Side chain swaps in a minibinder for a DUF2267 protein

The target is a largely helical DUF2267 domain-containing protein from Actinomycetes.

Target sequence: MATLQETLLAPDVRPNVIADGVTLVEEEVSDKGLIIKGAYKTVTAFASGIIHDAVETLLPEMIGKLDPFWADFQAAGGGSFGDYLAKNGEAASEALLAVTDERAKNSERAPIRKAYNAVRPSGVKNVEAALPRLGALIEKYAG

The starting binder, 63 residues forming three helices: SRLEKMYAKFKKLAKKGSNPKIMEATVEAIYSVFKNGDGNPSDREDARLIFFLAAMYDGKGDN

Co-folded model of the target and the binder:
Amino acid sequence: MATLQETLLAPDVRPNVIADGVTLVEEEVSDKGLIIKGAYKTVTAFASGIIHDAVETLLPEMIGKLDPFWADFQAAGGGSFGDYLAKNGEAASEALLAVTDERAKNSERAPIRKAYNAVRPSGVKNVEAALPRLGALIEKYAG
Amino acid sequence: SRLEKMYAKFKKLAKKGSNPKIMEATVEAIYSVFKNGDGNPSDREDARLIFFLAAMYDGKGDN
């Protein structure tokens, strides 16, 4: 049984998965308020290519965190993976946030660690809201 | 400078938000990366985290 990492990150599939991931992020940001859109514009203006770079770096690890969920979904049979993830939303969100938790812990900048810790509780809700789109992305390539 | 103007604008907006302390911390994080960064790999790691922080903030009450 192939893992999500083996399936979605194969060289002939990976570029498409990354491109779809960028689109997913942009769609999620488009629904946010002025401050978030301003932060998005700031980061992209001062760090060329950062959105694609962030997706390319983080999404593979996040896909790996979802492998157990994918295996359980396939064993249960039926339905959509997006709905499956949403039903297990807190656990799935915590698994995904573990990737960024580790990176925030390793940041040498105290303001980064402070901001991450302040936002993280609301981040669970935002990641949960994205699970249907993420699940659909995954199932597009792995299903 | 463009960075300083943007910082001042975002500090003002952050104080008006539904979670002023969270938004002020986020603005300080953005400023610290771009004010003091020199483009090395550590700076790009922090920039990725700021992007993710922006995406994780629930600003439904902020317009």

On the target, the site includes a nonpolar stretch from Ile35 through Phe46 to Ala54 and another from Pro111 to Val119, along with charged Asp53, Arg103 and Arg109. Every structure and effect described here is computed from a model of the complex, not measured. Each step makes swaps in the parent, the best binder so far, and they carry forward only if the variant ranks higher.

How does binding shift, if at all, with alanine 25 to methionine and alanine 47 to methionine? Prediction: It holds about level, and the parent stays. On the binder's second helix, Met25 reaches beyond target Ala115 to Lys114 and Ala118. On the third, Met47 rests against target Ile50 as alanine did. The extra reach brings no evident benefit.

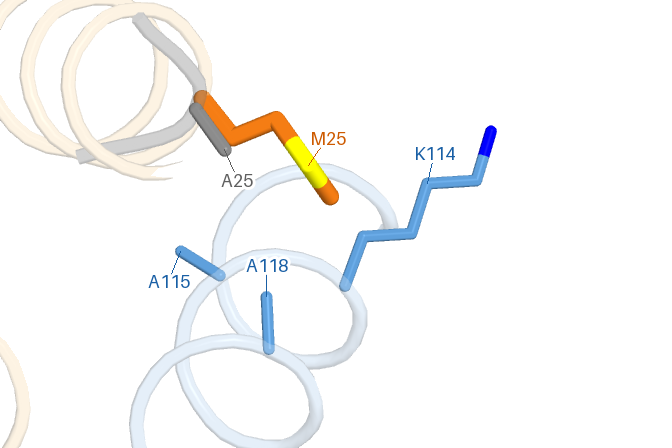
Alanine 25 to methionine, with the old side chain gray, the new one orange, and target Lys114, Ala115 and Ala118 blue. Throughout, dashed lines are the polar contacts of just the one model drawn; some don't hold up in repeat predictions, and the text doesn't count them.

Do alanine 25 to tryptophan and glycine 59 to tyrosine compromise recognition of the target? Prediction: Yes, severely. In the parent, Ala25 sits against target Ala115, and loop residue Gly59 grazes target Gly33. The variant cannot be placed reliably, so crowding by either large ring is only a possibility.

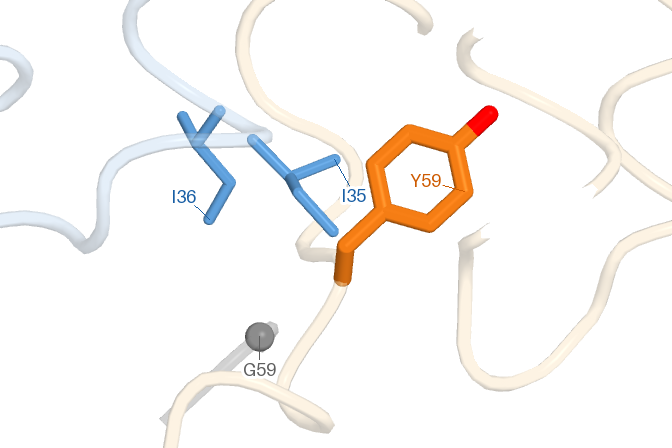
Glycine 59 to tyrosine, with target Ile35 and Ile36.

Do alanine 25 to isoleucine and leucine 53 to tyrosine push affinity up or down? Prediction: Down. The parent's Ala25 and third-helix Leu53 share target Ala115, and the leucine also meets target Tyr116 and Val119. Enlarging both may overfill this patch, but the variant's position is too uncertain to tell.

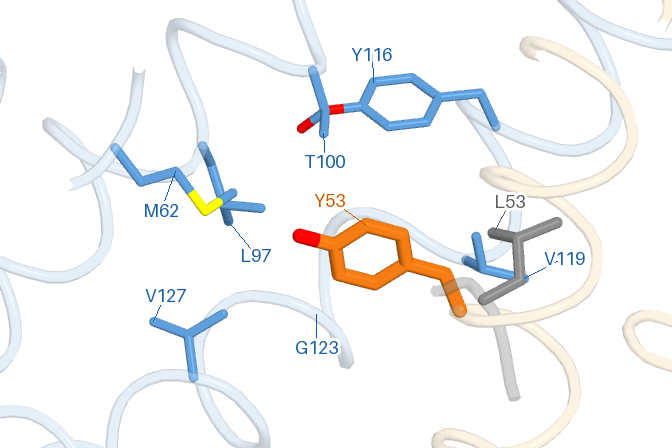
Leucine 53 to tyrosine, with target Thr100, Tyr116 and Val119.

If I introduce isoleucine 22 to lysine and arginine 48 to tyrosine, does binding go down? Prediction: Yes, it drops. Binder Ile22 lies on target Ala118 and Val119, while binder Arg48 forms a salt bridge with target Asp53. Adding charge at a nonpolar contact or removing it from an ion pair could hurt, though no dependable model shows the new contacts.

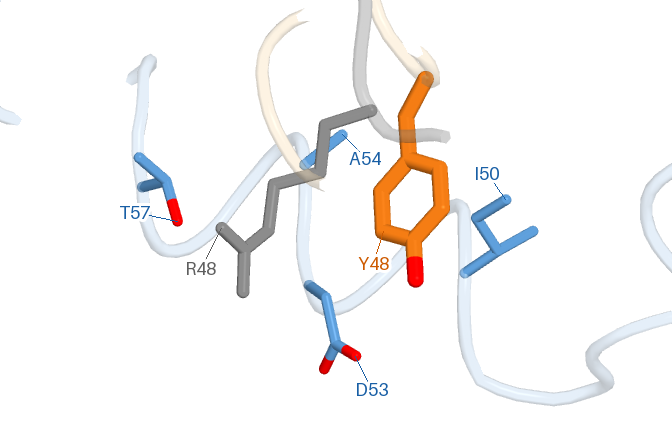
Arginine 48 to tyrosine, with target Asp53, Ala54 and Thr57.

How does binding respond to tyrosine 57 to phenylalanine and asparagine 63 to serine? Prediction: It shifts downward. In the binder's tail, Tyr57 touches target Ile36 and makes a backbone hydrogen bond to target Asn126, while binder Asn63 has no steady partner. The variant's placement is uncertain, and these contacts do not explain the loss.

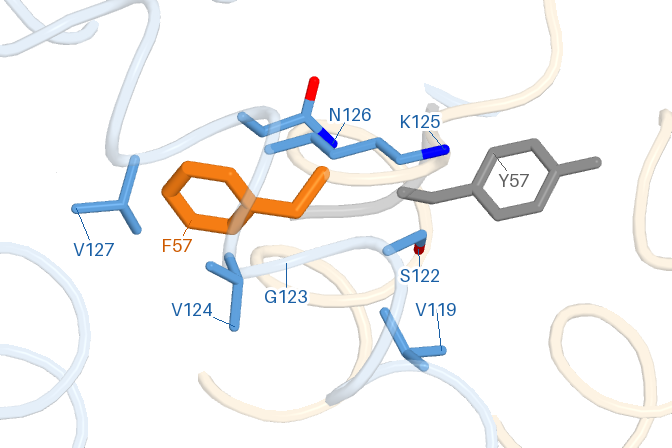
Tyrosine 57 to phenylalanine, laid onto the parent's pose, with target Ser122, Gly123 and Asn126.

Is recognition compromised by phenylalanine 10 to arginine and phenylalanine 51 to tryptophan? Prediction: No, it is about the same, so the starting design remains the parent. On the first helix, Arg10 keeps target Gly38 and trades packing on Thr42 for a hydrogen bond. On the third, Trp51 fills much the same nonpolar pocket as phenylalanine, exchanging target Val43 for Ile50.

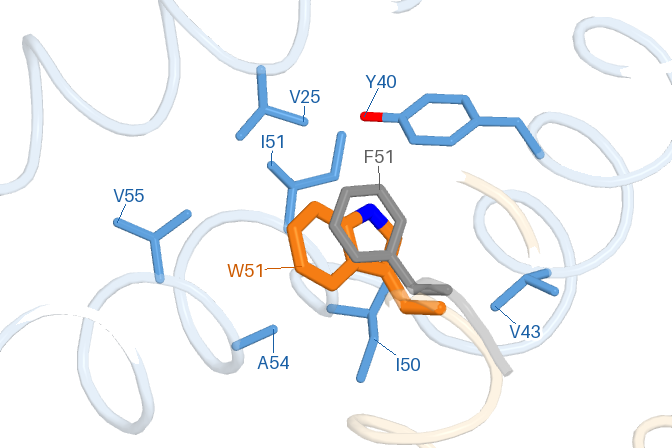
Phenylalanine 51 to tryptophan, with target Val25, Tyr40, Ile50 and Ile51.

Which way do leucine 53 to glycine and alanine 54 to leucine push affinity? Prediction: Up, and both swaps carry forward. Gly53 gives up most of leucine's packing, but Leu54 settles against target Ile36, Ala39 and Tyr40, a surface alanine hardly reached. That nonpolar contact plausibly outweighs the loss, although neither swap is tested alone.

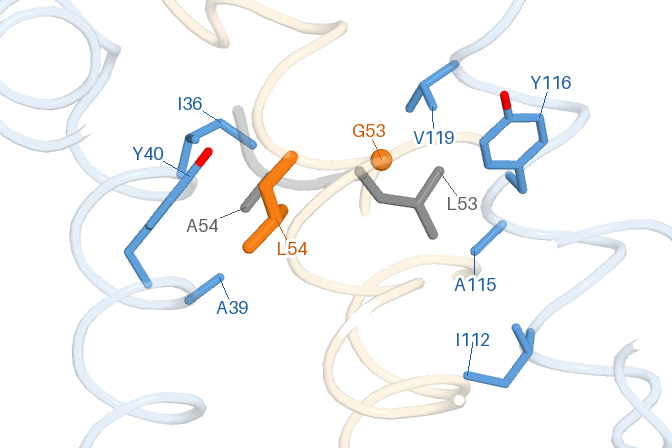
Alanine 54 to leucine and leucine 53 to glycine, with target Ile36, Tyr40, Tyr116 and Val119.

If I change threonine 26 to isoleucine, does binding fall? Prediction: No, it rises, giving a new parent. On the second helix, Thr26 only brushed target Ala115, whereas Ile26 packs against target Val119. Replacing a hydroxyl with hydrocarbon probably suits this greasy surface, and here a single swap earns the credit.

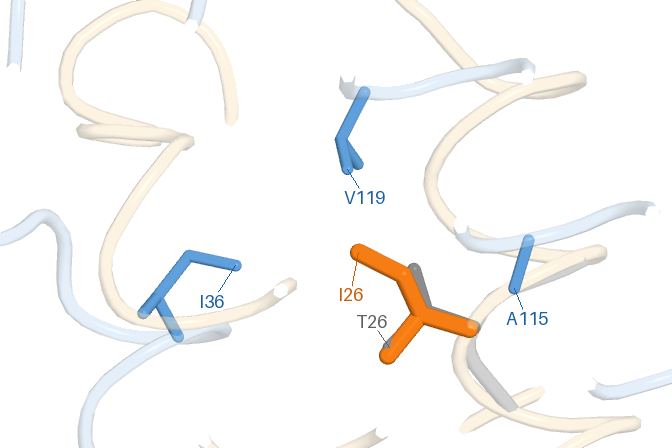
Threonine 26 to isoleucine, with target Ile36, Ala115 and Val119.

Does binding shift with arginine 2 to lysine and isoleucine 26 to valine? Prediction: Not appreciably, and the parent stays. Binder Lys2 leans on target Phe46 as arginine did, while the shorter Val26 only skims target Ala115 and Val119. Being nonpolar may therefore matter more than reach at position 26.

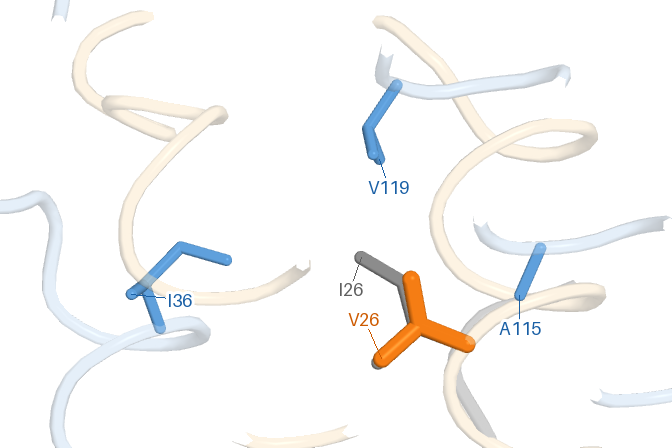
Isoleucine 26 to valine, with target Ile36, Ala115 and Val119.

Does alanine 47 to isoleucine compromise recognition? Prediction: No, it is essentially unaffected, and alanine stays. Binder Ile47 keeps the contact with target Ile50 and adds target Ala47. As with methionine earlier, the position seems to accept bulk without rewarding it.

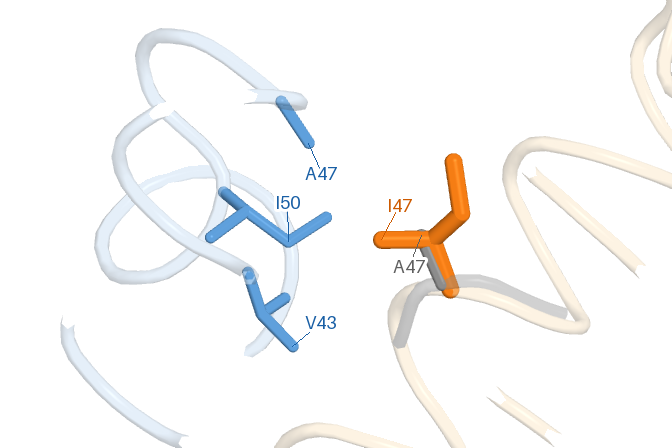
Alanine 47 to isoleucine, with target Val43, Ala47 and Ile50.

Would alanine 25 to lysine and isoleucine 50 to phenylalanine move affinity up or down? Prediction: Down. Binder Lys25 adds contact with target Lys114, bringing like charges together. Binder Phe50 keeps target Ile112 and gains Val43, which binder Ile30 no longer touches. Either repulsion or displaced packing could be responsible.

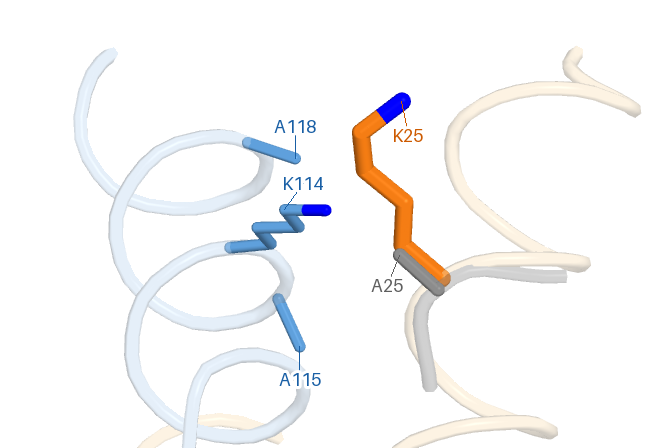
Alanine 25 to lysine, with target Lys114, Ala115 and Ala118.

If I introduce phenylalanine 10 to leucine and phenylalanine 51 to isoleucine, does binding drop? Prediction: No, it goes up, and both join the parent. Leu10 retains target Gly38, Ala39 and Thr42 and adds Ile35. Binder Ile51 keeps target Tyr40 and Ala54 but trades target Val25 and Ile51 for Val43 and Ile50. Smaller aliphatic side chains may fit these helices better than rings do.

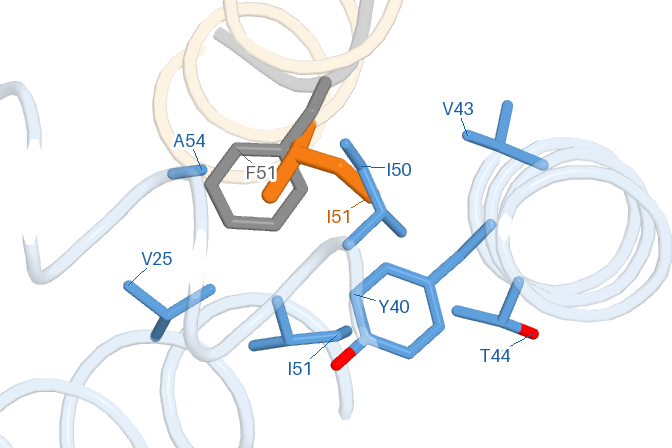
Phenylalanine 51 to isoleucine, with target Tyr40, Val43, Ile50 and Ala54.

What happens to binding with glycine 17 to serine and glycine 53 to leucine? Prediction: It shifts upward, and both are kept. In the loop after the first helix, Ser17 meets target Ile35, where glycine had no lasting contact. Restored Leu53 covers target Ala115 and Tyr116, where glycine merely grazed Val119. This hints that Gly53 was a passenger in the earlier gain.

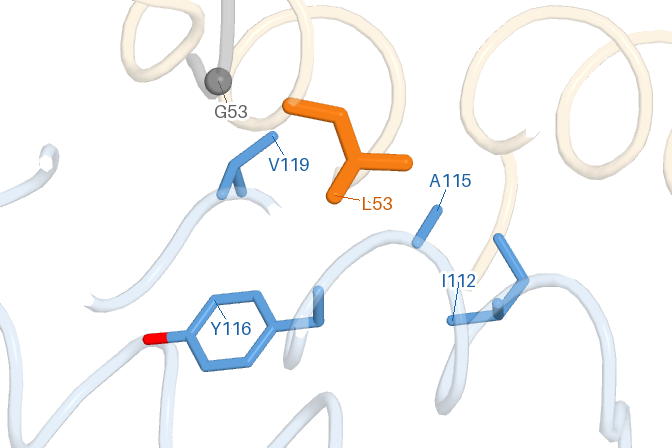
Glycine 53 to leucine, with target Ala115, Tyr116 and Val119.

Do aspartate 43 to alanine and isoleucine 51 to proline compromise recognition? Prediction: No, it improves, and this variant becomes the parent. Binder Ala43 gives up a salt bridge to target Arg109, which now hydrogen bonds with binder Ser42. Pro51 loses packing on target Tyr40 but keeps the backbone hydrogen bond to it and still touches target Ile50, Ile51 and Ala54. Binder Arg48 also loses its salt bridge to target Asp53. Proline usually strains a helix, and the contacts do not readily explain the gain.

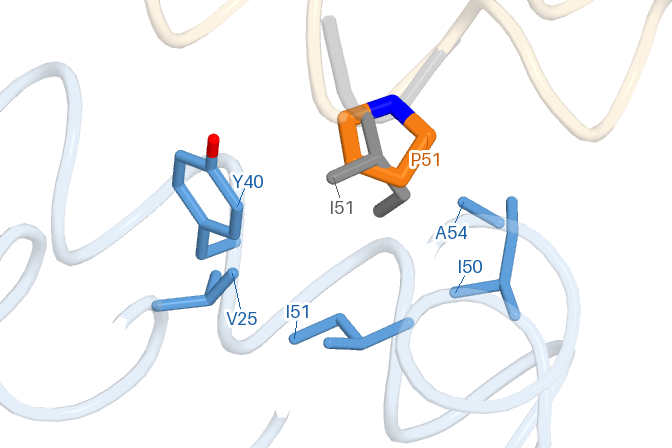
Isoleucine 51 to proline, with target Tyr40, Ile50, Ile51 and Ala54.

Do aspartate 46 to isoleucine and methionine 56 to tryptophan raise or lower affinity? Prediction: They lower it. Both sit on the third helix. Ile46 still touches target Ser107 and Arg109 but cannot make aspartate's hydrogen bond and salt bridge, and binder Ser42 lets go of that arginine too. Trp56 reaches target Leu97, Thr100 and Val127 but loses methionine's backbone bond to target Asn126. The new packing apparently fails to repay the lost polar contacts.

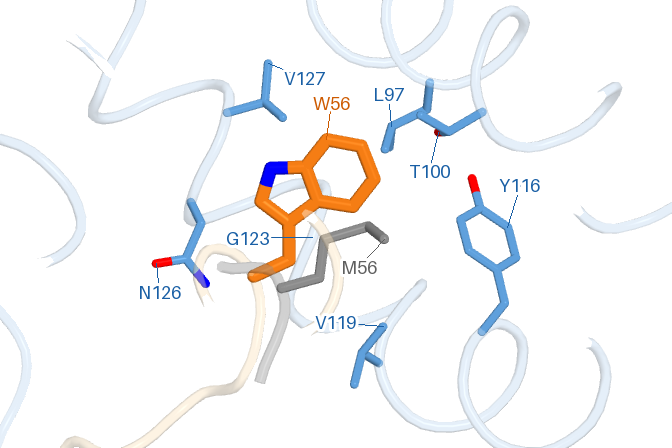
Methionine 56 to tryptophan, with target Leu97, Tyr116, Asn126 and Val127.

If I swap serine 17 to tryptophan and isoleucine 50 to methionine, does binding go down? Prediction: Yes, sharply. Trp17 extends from target Ile35 to Ile36, and binder Met50 from target Ile50 to Ile112. Meanwhile, binder Met23 loses target Ile36, and binder Ala55 loses its backbone bond to target Tyr40. The newcomers may displace their neighbors, though the size of the drop remains unexplained.

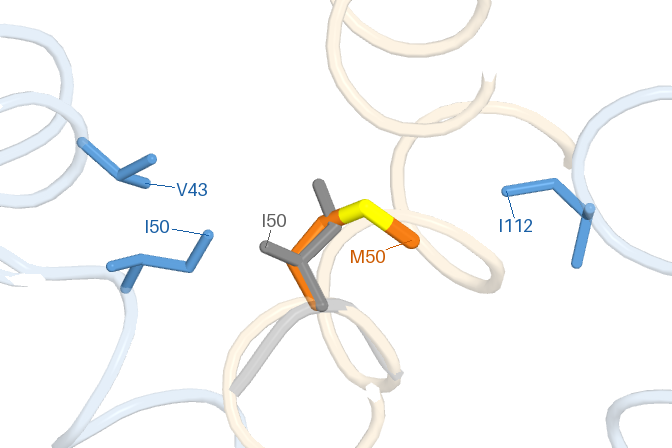
Isoleucine 50 to methionine, with target Val43, Ile50 and Ile112.

How does binding shift, if at all, with isoleucine 26 to valine and serine 32 to aspartate? Prediction: It hardly moves, so the parent stands. Val26 again loosens contact with target Val119. On the same helix, Asp32 replaces serine's backbone hydrogen bond to target Arg109 with a salt bridge, while binder Ser42 loses its backbone bond to that arginine. The changes may simply cancel.

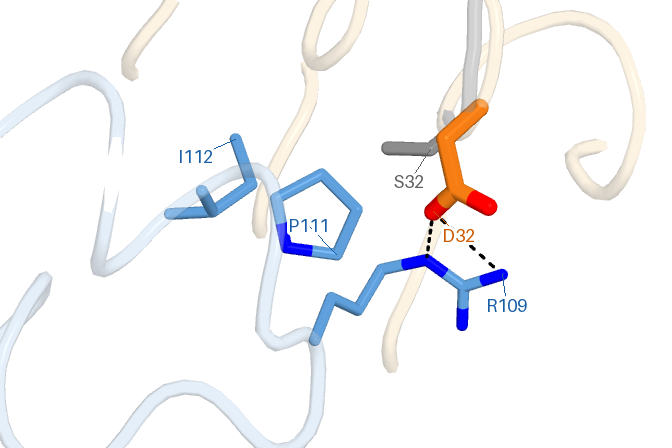
Serine 32 to aspartate, with target Arg109, Pro111 and Ile112.

The best design comes from the step that introduces Ala43 and Pro51: SRLEKMYAKLKKLAKKSSNPKIMEAIVEAIYSVFKNGDGNPSAREDARLIPFLLAMYDGKGDN

It also differs from the start by Leu10, Ser17, Ile26 and Leu54. Its predicted interface is confident and ranks far above the starting one.

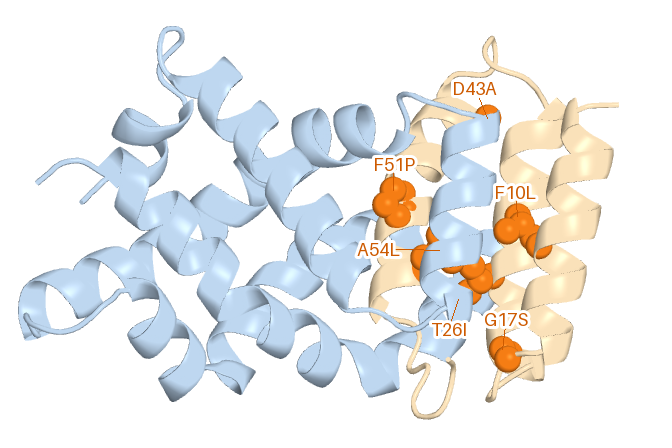
The final complex, target pale blue and binder pale orange, with side chains that differ from the start as orange spheres.

The predictions favor a binder with a nonpolar core of moderately sized side chains. The cleanest evidence is for isoleucine over threonine at binder position 26, facing target Val119, with valine apparently tolerated. Paired swaps support Leu10 and Leu54 around target Ala39, Leu53 against target Ala115 and Tyr116, and a compact isoleucine or proline at position 51. Around that core, the favored design has a small Ser17 by target Ile35, Ser42 and Asp46 as polar partners for target Arg109, and Met56 against target Tyr116.

Extra bulk at binder position 47 brings no predicted gain. The predictions disfavor variants with tryptophan, isoleucine or lysine at 25, lysine at 22, large rings at 17, 53, 56 or 59, or replacements for binder Asp46, Arg48, Ile50 or Tyr57. Each of those losses involves paired swaps, so they are reasons for caution rather than verdicts on single residues.